# Substitutions in a nanobody against a Rhodobacterales Lrp/AsnC ligand binding domain-containing protein

Target sequence: MSTCVFIQIRCKPGSTYKVAEDIALREIHSELYSTSGEFDLLMKLYIPAGEDVGKFINENLLVIADIERSLTTMTFKVF

Starting nanobody (numbered sequentially, like the target): QVKLEESGGGLVQAGGSLRLSCAASGSISRRNSLGWFRQAPGKEREFVADIYLATGSTYYADSVKGRFTIYRDNYKNTVYLQMNSLKPEDTAVYYCNAFNLAYGDDYWGQGTQVTVSS

Predicted starting complex, target first:
């Protein structure tokens, strides 16, 4: 009944904790982690069946000013 | 645990209006969306509209855009579906749904019948 999505988030330098706080206040995520490498945060979220995933992400995540870019990974099957 | 109680269904003539209500209780929080699905006889249940409790964002199926409006009571976990310009193809059982953004699970009401006569 839902879509599980992972989003890697690159934040402006020095803003990662502020972005993570904003996500936490919006209460849209299932899990949220800081990460090493090219991205700063990894977010797991669930989106209701029938919803436009791209529109949901644009309106609920990408409105956060200190996000420089993101990479969305759709999932298909849980093992 | 979430309990959902629908009301407001009935018989209406084409072109008419109805307002559905869904009162949500139990473990409802800002991490939920509340919304409506519908199922006509012999068809699969389909998404109609929902509202996210934390952000107030709303989403609609293409078939109901411009005719249906979902909104909530700011003081309680009640959502309404205002259905205008009703058509015979809107005839269905309408189910309230609570979706948990944290875990991806659903809760469902028992449904309310909407019948649109031509």
């Amino acid at each position: 009944m839902s879509t599980c999505v992972f989003i890697q988030i690159r934040c402006k330098p020095g803003s990662t904790y502020k972005v993570a706080e904003d996500i936490a206040l919006r209460e849209i995520h299932s899990e949220l982690y800081s990460t090493s490498g090219e991205f700063d945060l990894l977010m797991k979220l669930y989106i209701p069946a029938g919803e436009d995933v791209g529109k949901f992400i644009n309106e609920n995540l990408l409105v956060i000013a200190d996000i420089e870019r993101s990479l969305t990974t759709m999932t298909f099957k849980v093992f | 645990q979430v309990k959902l109680e629908e009301s407001g269904g009935g018989l209406v003539q084409a072109g008419g209006s109805l307002r559905l209500s869904c009162a949500a209780s139990g473990s409802i929080s800002r991490r939920n969306s509340l919304g409506w699905f519908r199922q006509a006889p012999g068809k699969e249940r389909e998404f109609v509209a929902d509202i996210y409790l934390a952000t107030g964002s709303t989403y609609y199926a293409d078939s109901v855009k411009g005719r249906f409006t979902i909104y909530r009571d700011n003081y309680k976990n009640t959502v309404y579906l205002q259905m205008n310009s009703l058509k015979p193809e809107d005839t269905a059982v309408y189910y309230c749904n609570a979706f948990n953004l944290a875990y991806g699970d659903d809760y469902w009401g028992q449904g309310t019948q909407v019948t649109v006569s031509s």

All structures and outcomes here come from computation, and no affinity was measured.

## 1. D105V

Predicted affinity was higher with D105V. Neither aspartate nor valine at this CDR3 position touched the target consistently, so contacts do not explain the gain. Removing a negative charge may have suited the target's several nearby glutamates. This mutant became the parent sequence.

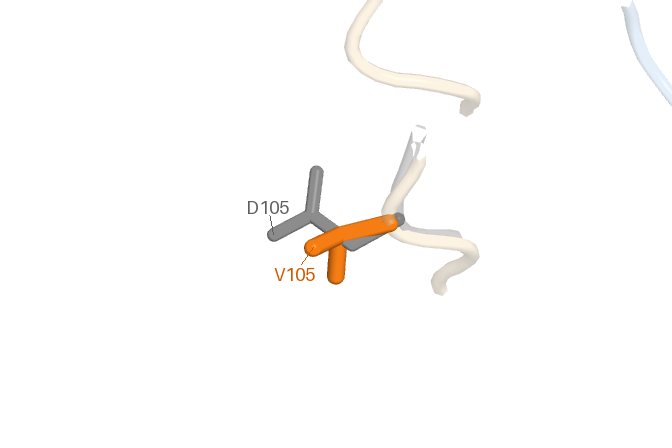
D105V, with no target residue near enough to draw; close-ups show old side chains in gray, new ones in orange and target residues in blue. Throughout, dashed lines are the polar contacts of just the one model drawn; the text follows the consensus of the predictions, so the two can differ.

## 2. Y59V

Y59V was predicted to be tolerated, with no clear gain. The CDR2 tyrosine had rested against target E51, K55 and F56 and hydrogen-bonded to N60, whereas the shorter valine reached only E51. New contacts from binder F37 to target A49 and binder L101 to target P48 may have compensated. The parent sequence stayed unchanged.

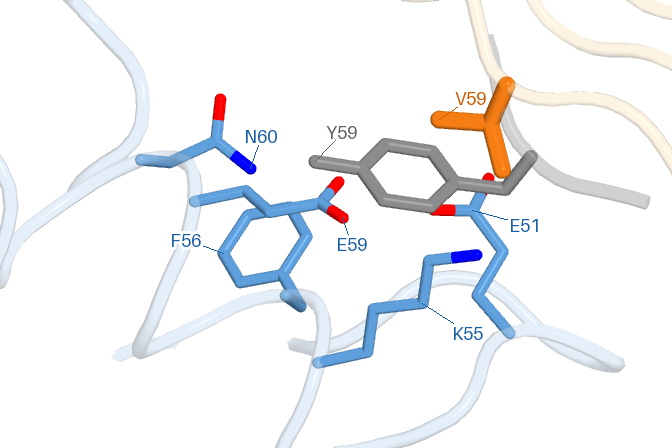
Y59V with target E51, K55, F56, E59 and N60.

## 3. R30K/Y103L

The R30K/Y103L mutant was predicted to bind worse and was dropped. In CDR1, R30 had formed a salt bridge with target E27, which lysine only grazed despite keeping the positive charge. In CDR3, residue 103 remained marginally in touch with target Y46. The lost bridge is the likelier cause, although the substitutions were not separated.

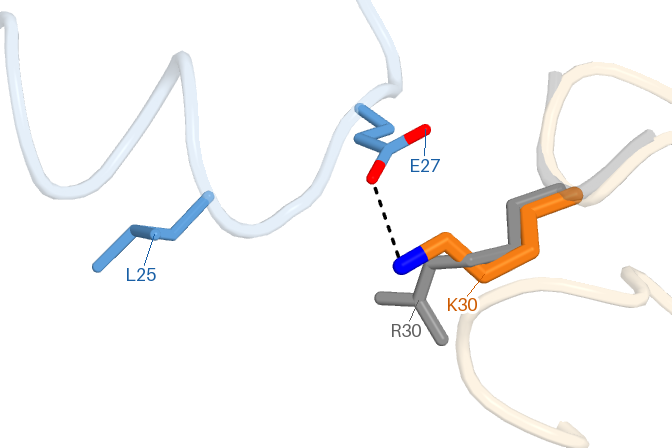
R30K with target L25 and E27.

## 4. R30E

R30E had a strongly negative predicted effect and was not kept. The salt bridge to target E27 disappeared, and binder Y59 lost contact with target K55. Reversing the charge probably replaced attraction to E27 with repulsion.

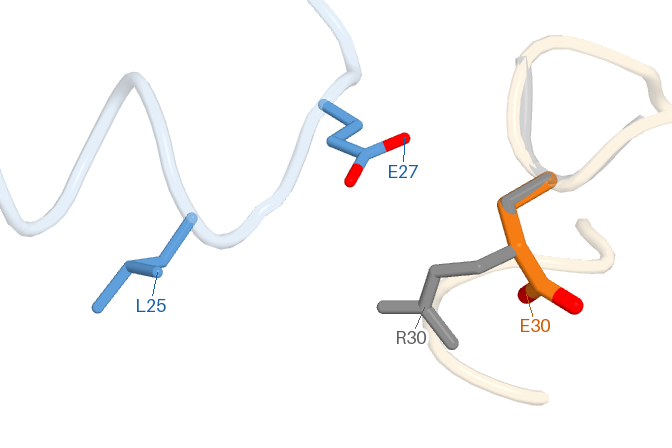
R30E with target L25 and E27.

## 5. D50W/Y103G

Predicted affinity was far lower for D50W/Y103G, which was discarded. D50 in CDR2 had sat near the like-charged target E51, and binder Y103 had brushed target Y46. The mutant could not be placed reliably on the target, leaving its contacts unknown. Tryptophan's bulk or glycine's flexibility could have been responsible.

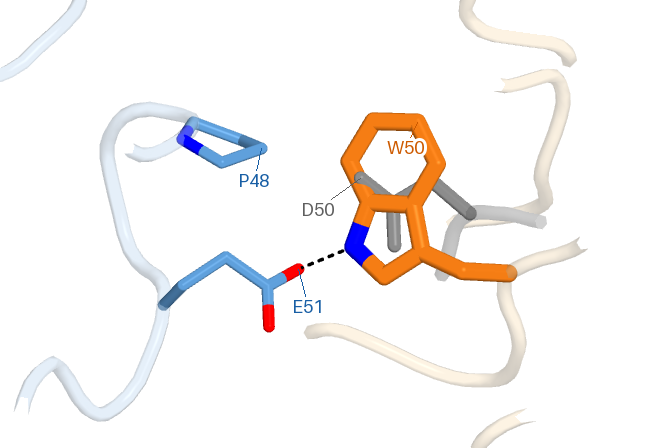
D50W with target P48 and E51.

## 6. Y52L/A102K

Y52L/A102K left predicted affinity about level, so the parent sequence stood. In CDR2, leucine kept the tyrosine's contact with target F56 but lost its hydrogen bond and packing with E51. In CDR3, lysine preserved the backbone hydrogen bond to target S30 and added further bonding and packing there. A loss and a gain may have cancelled.

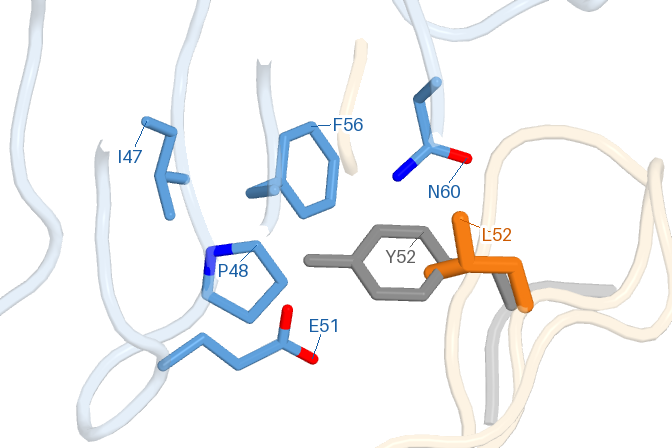
Y52L with target I47, P48, E51, F56 and N60.

## 7. D50M

D50M was predicted to be very damaging and was set aside. Methionine removed the like-charge pairing with target E51 and reached target P48. However, binder F47 and Y52 lost their packing against E51, and binder Y59 lost target F56. Relieving an apparent repulsion seems to have cost more by disturbing the neighbours.

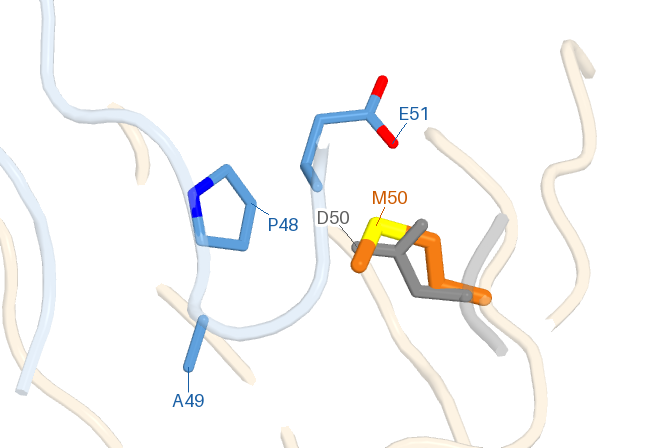
D50M with target P48, A49 and E51.

## 8. A102R

A102R was predicted to be advantageous. Like alanine, arginine hydrogen-bonded through its backbone to target S30, so the contacts offered no clear explanation. Added positive charge near the target's acidic residues is a plausible reason. A102R joined D105V in the parent sequence.

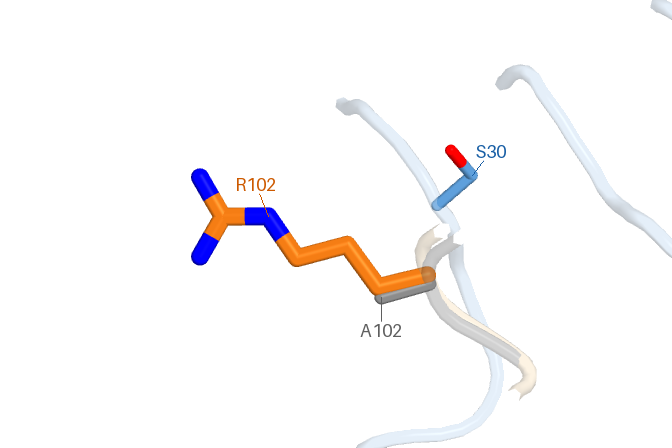
A102R with target S30.

## 9. A54D/Y59S

The A54D/Y59S mutant was predicted to bind much worse and was abandoned. A54 in CDR2 had lightly touched target R26 and E27, while binder Y59 had covered target E51, K55 and F56 and hydrogen-bonded to E59 and N60. No dependable bound structure emerged. Since valine had been tolerated at 59, losing the ring is an incomplete explanation; serine's small, polar side chain or an acid near E27 may have mattered.

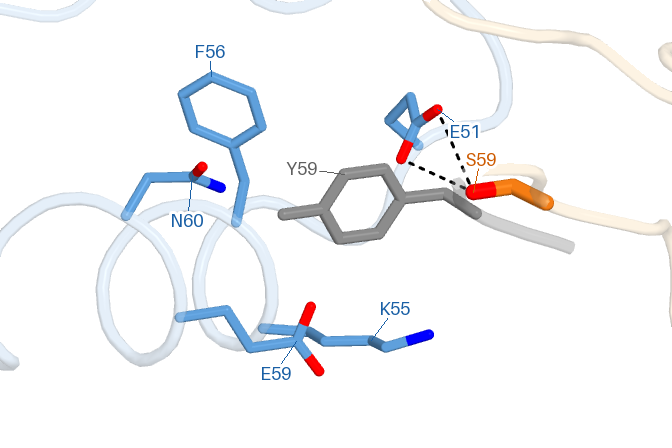
Y59S with target E51, K55, F56, E59 and N60.

## 10. R31Q/Y52D

With R31Q/Y52D, predicted affinity fell sharply, and the parent sequence was retained. Glutamine in CDR1 still lay against target E27 but lacked arginine's hydrogen bond to the H29 backbone. Aspartate at 52 gave up the tyrosine's contacts with target E51 and F56 and brought a like charge near E51. Both substitutions made the binder more negative, and either could have hurt.

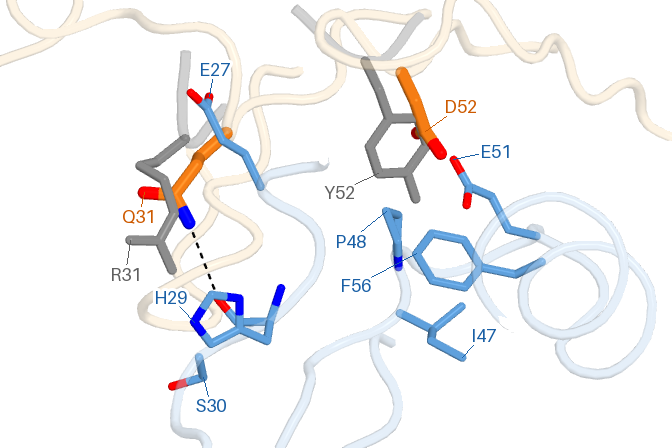
R31Q/Y52D with target E27, H29, S30, P48, E51 and F56.

## 11. S57I

The predicted effect of S57I was negative, and it was not adopted. The CDR2 serine had skimmed target N60, and isoleucine skimmed both E59 and N60. Such faint contacts do not account for the decline.

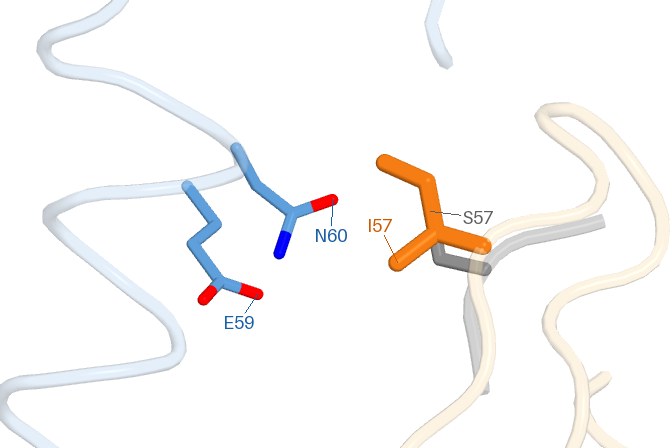
S57I with target E59 and N60.

## 12. G104R

G104R lowered predicted affinity greatly and was rejected. The CDR3 glycine had made a backbone hydrogen bond to target S2. Arginine hydrogen-bonded to S2 and lay against S2 and Y46, but binder F99 lost target I47. The loop may need glycine's small size or backbone freedom here, which extra contacts and positive charge could not replace.

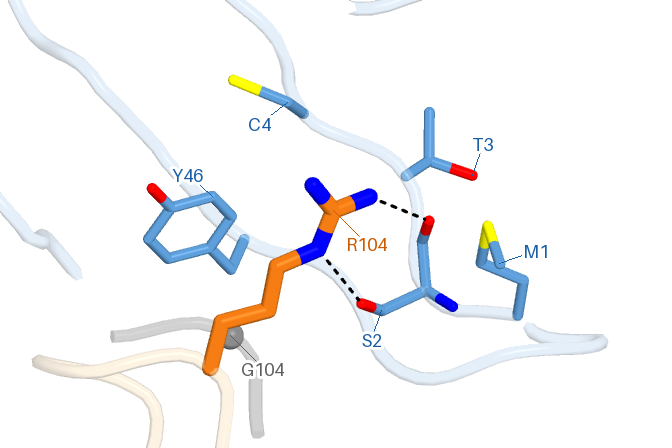
G104R with target M1, S2, T3, C4 and Y46.

## 13. Y52F

Y52F was predicted to bind worse, leaving the parent sequence in place. Without the hydroxyl, the hydrogen bond to target E51 vanished, and the ring sat against target I28, P48 and F56. Binder Y59 also lost target K55 and F56. A polar tip appeared useful at 52, even with hydrophobic neighbours available.

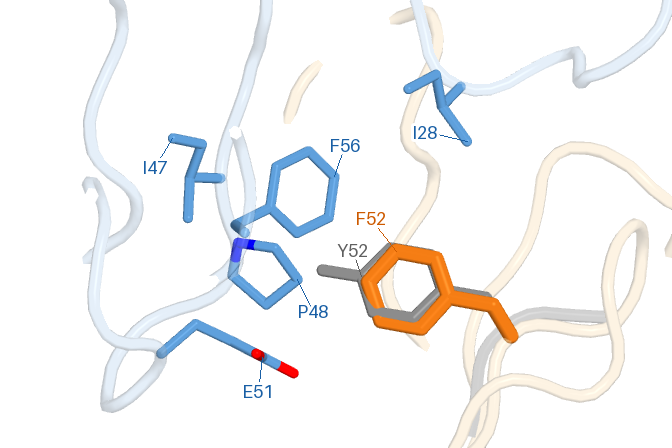
Y52F with target I28, I47, P48, E51 and F56.

## 14. Y52R/L101F

The predicted effect of Y52R/L101F was positive. Arginine kept contact with target F56 and hydrogen-bonded to N60 instead of E51. In CDR3, L101 had only skirted target residues 27–30 and Y46, whereas phenylalanine settled against I28 and F56, a hydrophobic patch suited to an aromatic ring. Binder R31 also gained a salt bridge with target E27, although binder R30 lost its packing there. Neither substitution can be credited alone, and both entered the parent sequence.

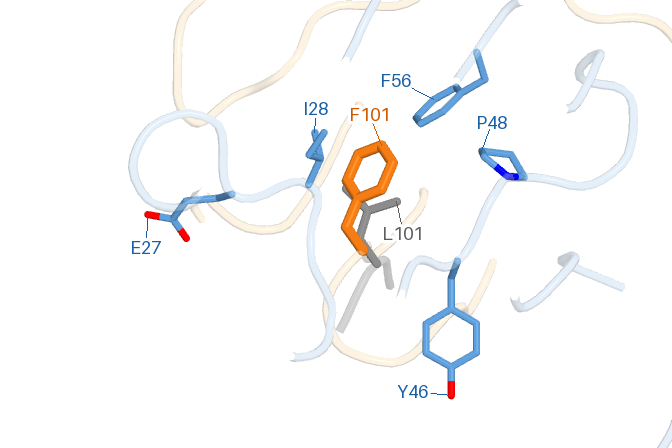
L101F with target E27, I28, Y46, P48 and F56.

## 15. R52L/S57I

R52L/S57I was predicted to be tolerated, without improvement, and was not carried forward. Leucine retained target F56 but lost the hydrogen bond to N60, while isoleucine made glancing contact with target E59 and N60. Binder R31 lost its bridge to target E27. New contacts, including a hydrogen bond from binder R30 to the target L25 backbone, may have offset these losses.

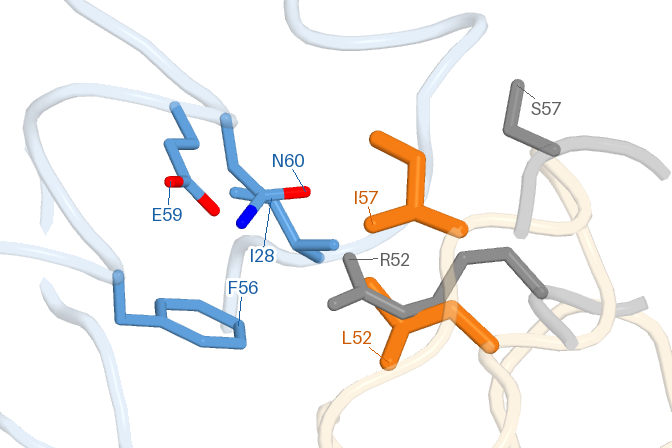
R52L/S57I with target I28, F56, E59 and N60.

## 16. R52L

For R52L alone, predicted affinity was lower, so arginine stayed. Leucine again touched target F56 without bonding to N60. Binder R31 lost its bridge to target E27, and binder Y60 lost its backbone hydrogen bond to target K55. This supported a polar tip at 52. It also suggested that S57I, unfavorable earlier, had compensated in the previous mutant: a substitution's effect can depend on its background.

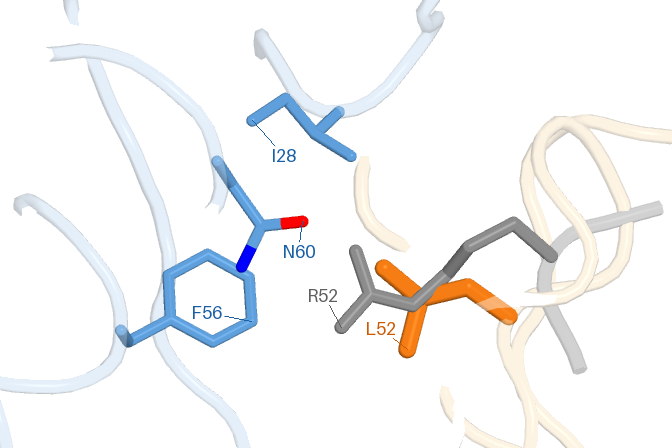
R52L with target I28, F56 and N60.

## 17. Y59D/F101L

Y59D/F101L was predicted to be severely damaging and was not kept. Aspartate formed a salt bridge with target K55, but approached the like-charged E51 and lost the tyrosine's contacts with E59 and N60. Leucine at 101 touched target P48 in place of I28 and F56, and binder R52 lost its bond to target N60. The new bridge apparently could not make up for these changes, whose separate costs are unknown.

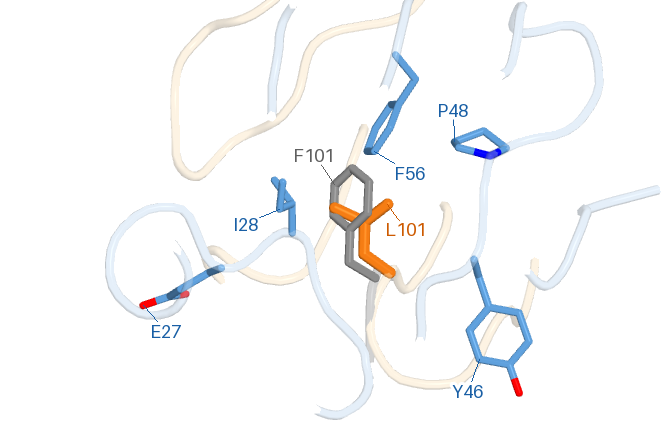
F101L with target E27, I28, Y46, P48 and F56.

## What the predictions favor

The best design carried Y52R/L101F/A102R/D105V. Its interface was modelled with confidence, and it was predicted to bind far better than the starting nanobody.

Final sequence: QVKLEESGGGLVQAGGSLRLSCAASGSISRRNSLGWFRQAPGKEREFVADIRLATGSTYYADSVKGRFTIYRDNYKNTVYLQMNSLKPEDTAVYYCNAFNFRYGVDYWGQGTQVTVSS

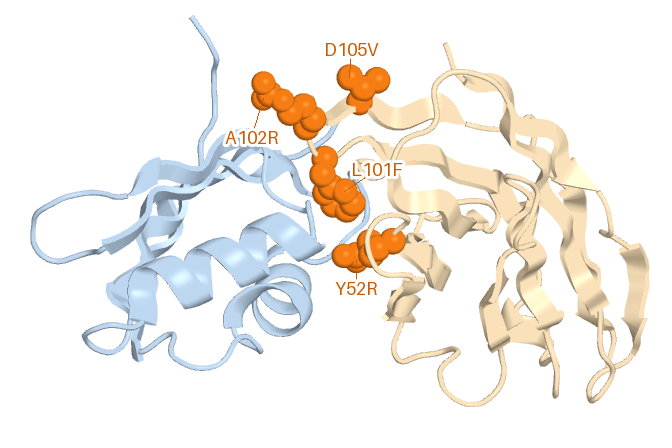
The final complex, with the target in pale blue, the binder in pale orange and the substituted side chains as orange spheres.

The predictions favor arginines at binder positions 30 and 31, facing target E27, with the firmer evidence at 30. Position 52 suits a long side chain that can lie against target F56 and still donate a hydrogen bond. Aromatic F99 covers target Y46 and P48, and F101 covers I28 and F56, although F101 was never tested alone. Y59 reaches target E59 and N60, but valine was tolerated there in an earlier background.

In CDR3, the predictions favor arginine at 102 beside target S30, glycine at 104 beside target S2, and valine over aspartate at 105. They argue against a bulky residue at 104 and against larger hydrophobic replacements for D50, despite its like-charged neighbour. New acidic residues near target E27 or E51 are also best avoided, since every mutant that introduced one was predicted to bind much worse, though most carried a second substitution.